The site on this target, an antitoxin Xre/MbcA/ParS-like toxin-binding domain-containing protein from Alphaproteobacteria, poses a problem of mixed chemistry. Its helices present leucines and alanines among arginines, lysines and histidines, so a binder has to cover nonpolar surface without stranding the charged and polar groups beside it.

The target sequence is: MSKRQVENVLTQKEAQALCRAALRLLKNWELTDAEAQIVLGCNEIAFGNEQQSPSEDMLLRAHLLLGIHTQLRVLFVDKRRGYQWVRKPNQIFSGMSALEVMMQRGVEGILQVKEYLEAENAH

The starting design, a minibinder of 69 residues, is: FDERRARRIIRRVIRRLKRRGIMSEDEPDDEVEEMLLRFLRIFGLNPTEETYDDAFELLAEYYEGYVNR

Modelled complex:
Amino acid sequence: MSKRQVENVLTQKEAQALCRAALRLLKNWELTDAEAQIVLGCNEIAFGNEQQSPSEDMLLRAHLLLGIHTQLRVLFVDKRRGYQWVRKPNQIFSGMSALEVMMQRGVEGILQVKEYLEAENAH
Amino acid sequence: FDERRARRIIRRVIRRLKRRGIMSEDEPDDEVEEMLLRFLRIFGLNPTEETYDDAFELLAEYYEGYVNR
């Protein structure tokens, strides 16, 4: 996906919906609230009913995480296998899990995981 | 991005959302269709008939977040 499409202005309502979808996805991956906050780059998961707009950094992370979700669904027939893959130590990440990469490296880590999965689905 | 196929899949999603009571029958289909299409375009998601169930799950999550559920 090009950055040009991300630069299209999201309404506040669309941005909140994106982040709620990303949060629900992370809960389906069985992330703790703390892990989800770190991956999304936010200090409060419960801002859902608040009238605060998500930051641009949080929106980018949410966008990339939804991309990872779609790649996992192509790669794994069983949804739970895909969700569990996120926690599994992986030689591609030098023994770290995809979750650890995303938590430690922020946007760059999330992008690395997304790009890895895209390459796997292209082969 | 295959917009014609995306719109067909979205219309099927909308019918399912209404059947499940997630989307009100009074809500304008056209407005929801454009909202969901914009979401797919922004994320570069190209649903197919073969990936419909996964597309439905994702679009339903986005829709519910959009209406503040």

Nothing here comes from an assay: the structures and all effects on binding are a model's predictions.

The starting design meets the target with its second and third helices. From helix 2, R38 forms a salt bridge with target E14, F39 rests on target L66, and F43 lies against target L18, H63 and L66. From helix 3, D54, E57 and E61 pair with target R73, K79 and R24, respectively. Binder Y62 covers target A17 and L18, and binder Y66 lies along target K13 and E14. Each trial mutates the parent, meaning the best design so far, and is compared with it.

Y62H is predicted to weaken binding. With histidine replacing the helix 3 tyrosine that covers target A17 and L18, the model cannot place the binder reliably. There are no new contacts to interpret, but a smaller, more polar ring is plausibly a poorer cover for these nonpolar side chains.

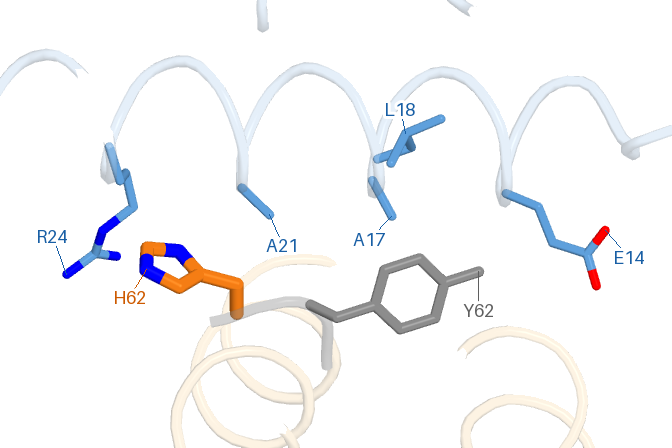
Y62H is laid onto the parent's pose, with the old side chain in gray, the new one in orange, and target E14, A17, L18, A21 and R24 in blue. Dashes in these pictures mark polar contacts in a single prediction; the text counts only contacts that most of the models share.

The N68K variant, set against the parent, is computed to be an equivalent binder. Asparagine and lysine alike only graze target R20 from the end of helix 3, which probably leaves the added charge free to face solvent.

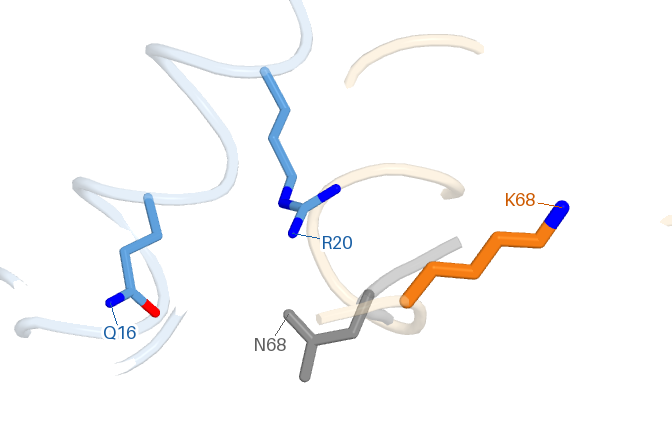
N68K is shown with target Q16 and R20.

When T51Q is introduced, predicted binding is left essentially unchanged. This loop threonine has no lasting contact with the target, and the longer glutamine only just reaches target R73, apparently too lightly to matter.

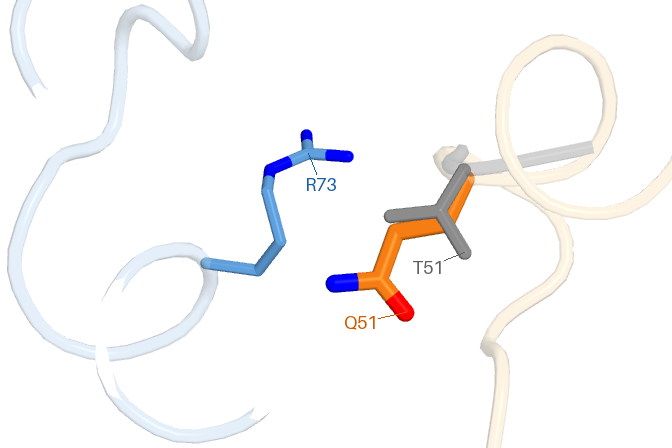
T51Q is shown near target R73, with the parent laid onto the new pose.

Per the model, binding after N46E moves neither up nor down. Neither residue engages the target steadily from this loop position. Nearby, binder F43 trades target L66 for L10 while binder L45 picks up L66, an exchange that seems to be even. The starting design remains the parent.

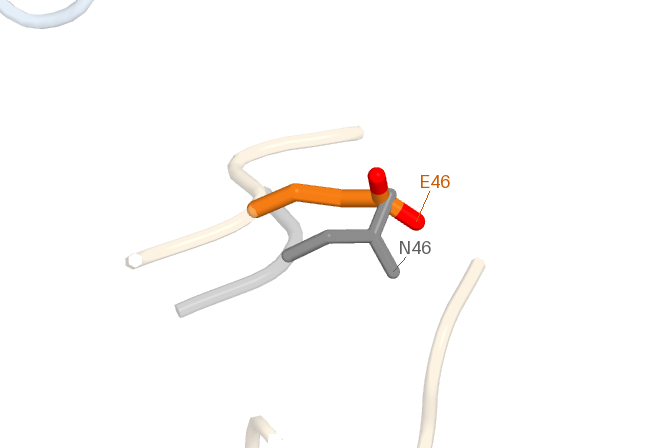
N46E is shown with no target residue close enough to draw.

Modeling suggests that, upon F43I, the binder gains a great deal of affinity. Of the phenylalanine's partners, target L18, H63 and L66, isoleucine keeps only L66, and it adds a backbone hydrogen bond to target T70. The pose shifts as well: binder F39 moves from target L66 to A21, binder I42 makes a backbone hydrogen bond to target H63, and binder T51 settles against target R73. The salt bridge from binder E57 to target K79 is lost. The smaller, branched side chain may let helix 2 sit where backbone hydrogen bonds can form. F43I is carried forward.

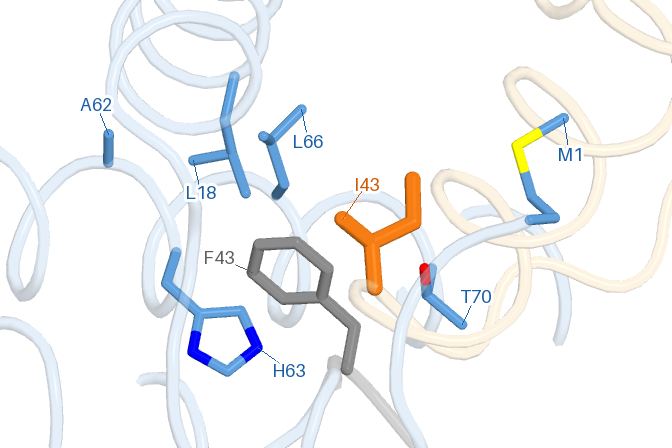
F43I is shown among target L18, A62, H63, L66 and T70.

R69S improves predicted binding. The binder's terminal arginine only brushes target R20 and E50, whereas serine fits against target K13 and Q16, with a backbone hydrogen bond to K13 and a hydrogen bond to Q16. Binder Y66 gains its own backbone hydrogen bond to K13, and binder I42 and E64 gain packing on target H63 and R20. A small polar residue probably anchors the chain end better than a long cation can near basic side chains. The parent now carries F43I/R69S.

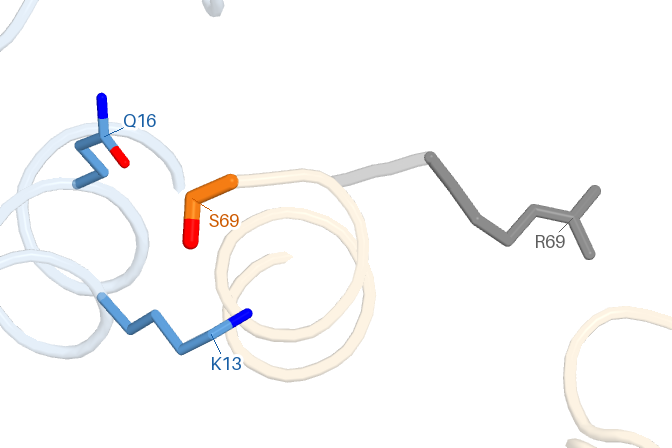
R69S is shown with target K13 and Q16, with the parent laid onto the new pose.

The L58D/G65M variant is predicted to be a far weaker binder than the parent. In helix 3, L58 lies against target R24 and L25, while aspartate instead hydrogen bonds to target H69. Methionine presses on target A17, R20 and R24, where glycine made little contact. The pose shifts, and binder F39 leaves target A21 for L18. Placing a charge at a nonpolar contact and wedging bulk between the helices could each be costly, and this trial cannot separate them.

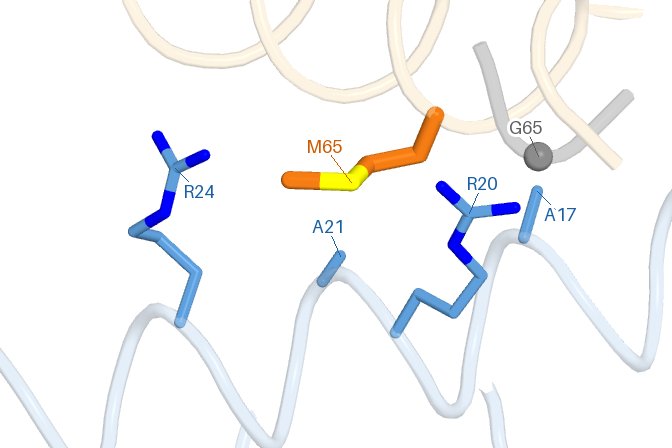
G65M is shown with target A17, R20, A21 and R24.

When L45H/D53T is introduced, modeled binding is greatly weakened. Histidine keeps the loop leucine's contact with target T70 and adds a hydrogen bond to it, while threonine in helix 3 gives up the aspartate's marginal contact with target K79. Elsewhere, binder F39, D54 and L58 lose their packing on target A21, K79 and R24, respectively. This wider loosening may explain the result, though it cannot be assigned to either mutation.

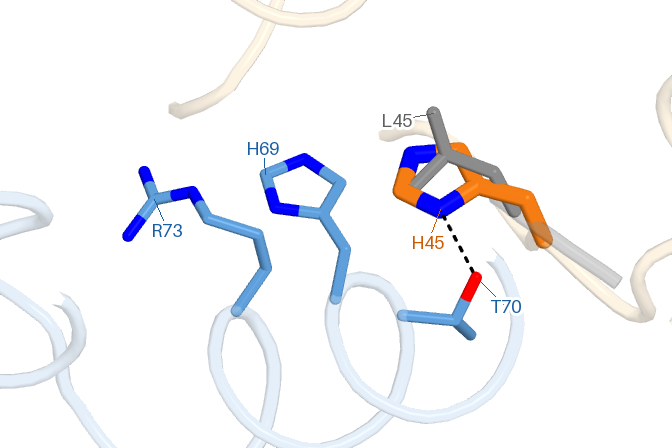
L45H is shown with target H69, T70 and R73.

Per the model, binding after F39H moves sharply downward. The parent's phenylalanine reaches from helix 2 to target A21, and the histidine variant yields no dependable complex. An alanine methyl group offers nothing to histidine's ring nitrogens, so burying them there is likely unfavorable.

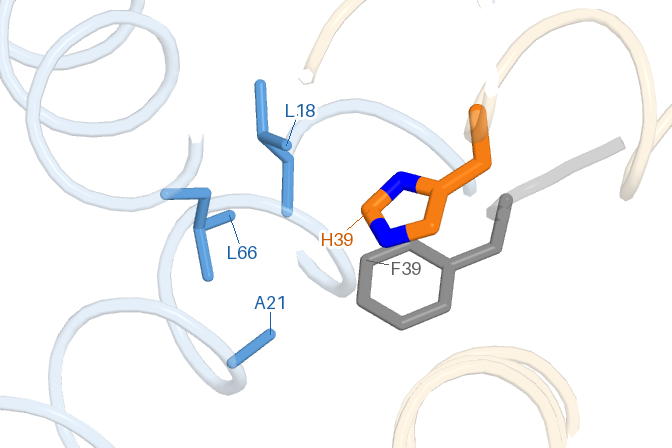
F39H is shown with target L18, A21 and L66.

Modeling suggests that, upon E64L, the binder retains its affinity. Both side chains lean on target R20 from helix 3, which implies that the acid's charge adds little here. The parent keeps E64.

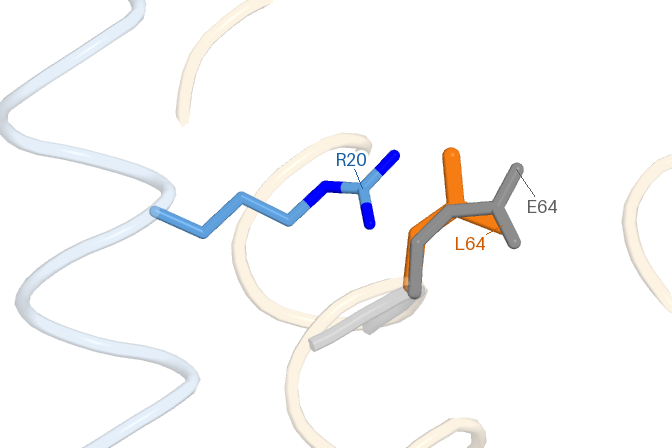
E64L is shown beside target R20.

E61D/S69Q is expected to weaken binding severely. Binder E61 forms salt bridges with target R20 and R24, but the shorter aspartate reaches only R24. Glutamine at the terminus stays against target K13 and Q16 and bonds to the K13 backbone, but lacks serine's hydrogen bond to Q16. The pose shifts, restoring the bridge from binder E57 to target K79 while parting binder F39 from target A21 and breaking the backbone bond between binder I43 and target T70. That displacement may be the main cost, and either mutation could cause it.

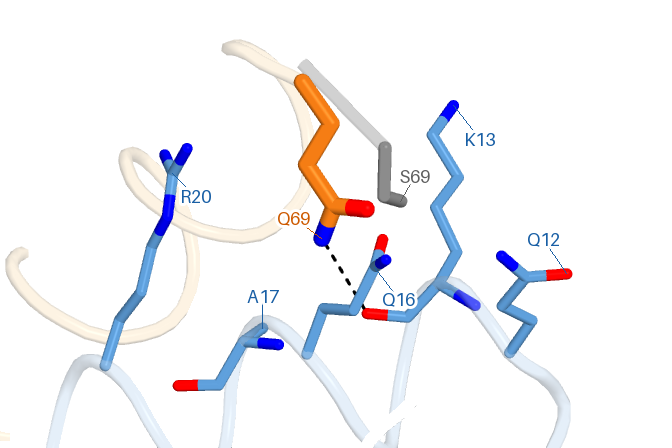
S69Q is shown with target Q12, K13, Q16, A17 and R20.

The E57D/E61A variant, set against the parent, is a stronger binder in the model. Aspartate keeps the glutamate's packing on target R24 and its hydrogen bond to target N28, and adds a salt bridge with R24. One turn along helix 3, alanine still touches target R20 and R24 but gives up the salt bridges to them. Binder D54 gains a hydrogen bond to target Y83, and binder E64 slips off R20. Position 57 appears to take over the pairing with R24, although neither mutation is tested alone. Both join the parent.

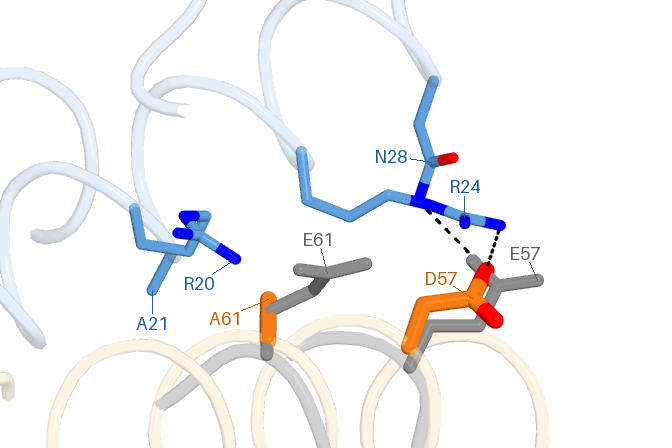
E57D/E61A is shown with target R20, A21, R24 and N28.

When E50R is introduced into the binder, computed binding stays about the same. The loop glutamate hardly reaches target R73. Arginine hydrogen bonds to the backbone of target R73 and V77 and rests on V77, but also brings its positive charge close to that of R73. The gains and the repulsion may cancel, and the mutation is not kept.

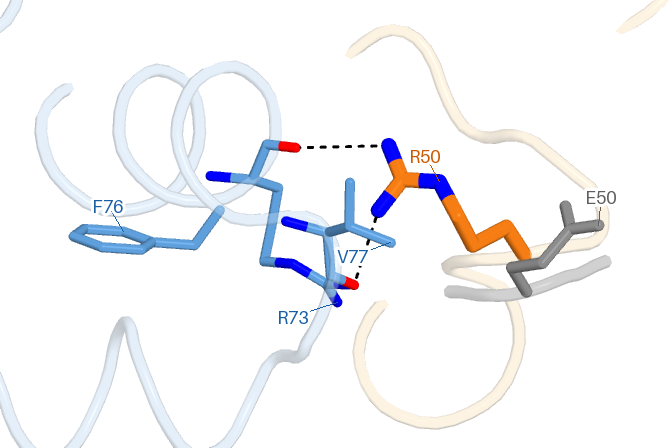
E50R is shown with target R73, F76 and V77.

Per the model, binding after Y62V falls steeply. As with histidine, replacing the tyrosine over target A17 and L18 leaves no trustworthy pose. Valine is nonpolar, so hydrophobicity alone seems insufficient, and both substitutions point to a need for the reach and breadth of the larger ring.

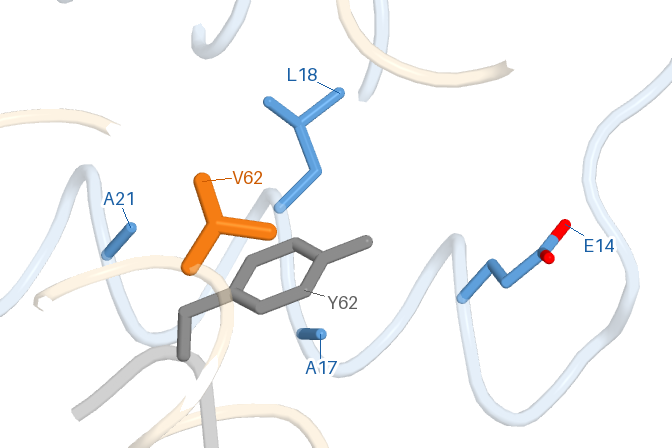
Y62V is shown with target E14, A17, L18 and A21.

Modeling suggests that, upon S69L, the binder loses affinity. Leucine contacts target K13 and E50, but serine's hydrogen bonds to target K13 and Q16 disappear, as does the backbone bond from binder Y66 to K13. Nonpolar contact apparently does not replace this polar network.

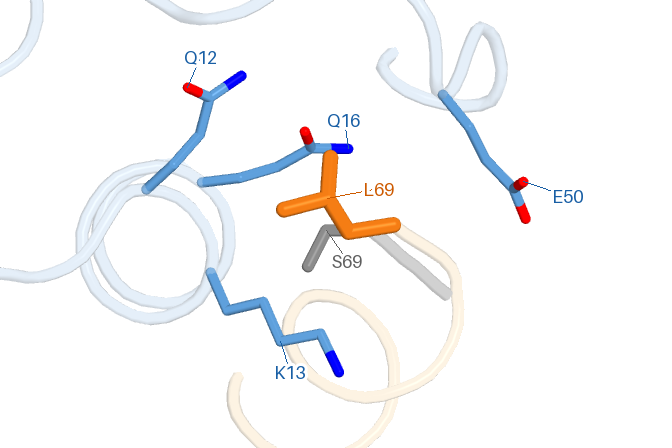
S69L is shown with target Q12, K13, Q16 and E50.

I43M/S69Q greatly weakens predicted binding. Methionine touches target L18, H63 and L66, as the original phenylalanine does, and likewise lacks the backbone hydrogen bond to target T70. Glutamine bonds to target Q16 this time, but the backbone bonds from binder positions 66 and 69 to target K13 are lost. Both changes fit a preference for compact side chains at these sites, though their shares of the loss are unknown.

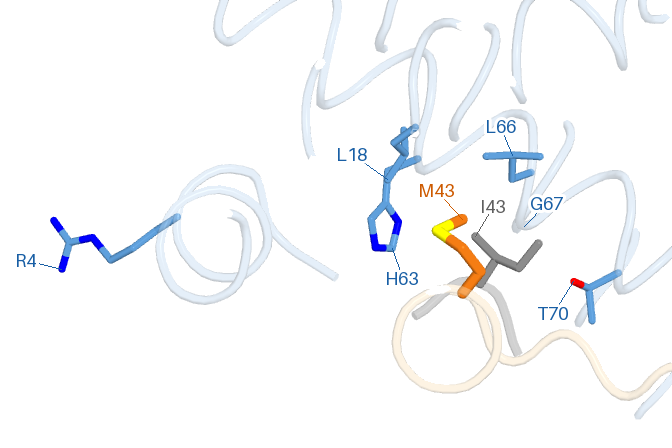
I43M is shown among target L18, H63, L66, G67 and T70.

The F39W/D54N variant is modeled as a much weaker binder than the parent. In the parent, F39 covers target L18 and A21, whereas tryptophan lies on target L66. Asparagine contacts target T70, in place of the aspartate's salt bridge with target R73, packing on K79 and hydrogen bond to Y83. In the shifted pose, binder D57 turns to target H69 and R73, and binder I42 and I43 lose their backbone hydrogen bonds. The larger ring, the missing charge or both may unseat the binder.

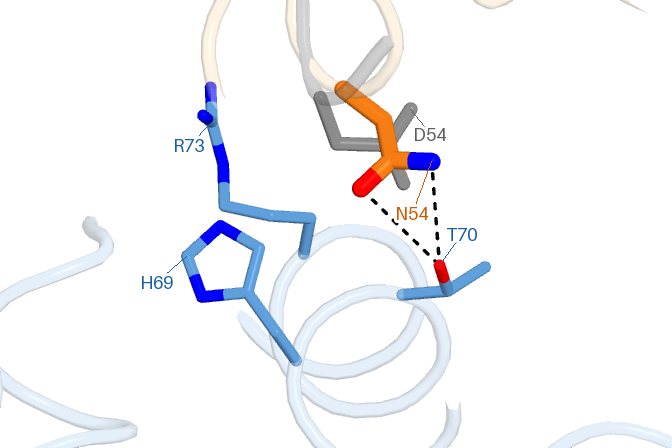
D54N is shown with target H69, T70 and R73, with the parent laid onto the new pose.

The best design of the series carries F43I/E57D/E61A/R69S and is predicted to bind far better than the start.

Its sequence is: FDERRARRIIRRVIRRLKRRGIMSEDEPDDEVEEMLLRFLRIIGLNPTEETYDDAFDLLAAYYEGYVNS

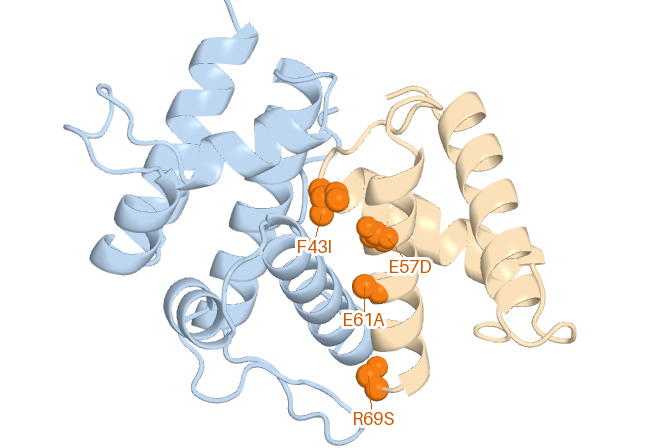
The final complex is shown with the target in pale blue, the binder in pale orange, and the side chains that differ from the start as orange spheres.

The predictions favor a binder that covers target A17, L18 and A21 with aromatic rings, phenylalanine at position 39 and tyrosine at 62. Isoleucine at 43 gives the largest predicted gain, in a pose where binder residues 42 and 43 make backbone hydrogen bonds to target H63 and T70. Binder L45 and L58 add nonpolar contact with target T70 and with target R24, L25 and H69, respectively, though both are varied only in double mutants.

Around that core, the predictions favor short polar side chains: aspartate at 54 for target R73 and Y83, aspartate at 57 for target R24 and N28 in combination with alanine at 61, and serine at 69 for target K13 and Q16. Binder R38 and Y66 hold target E14 and K13 but go untested. Positions 46, 50, 51, 64 and 68 each tolerate the substitution tried, without predicted gain.

The model argues against histidine at 39, smaller residues at 62, phenylalanine at 43, and arginine or leucine at 69. With less certainty, since the evidence comes from paired mutations, it also disfavors tryptophan at 39, methionine at 43 or 65, asparagine at 54, aspartate at 58 and glutamine at 69. A new contact is best judged by what happens to the whole pose, because several variants add one locally and are still predicted to bind far worse.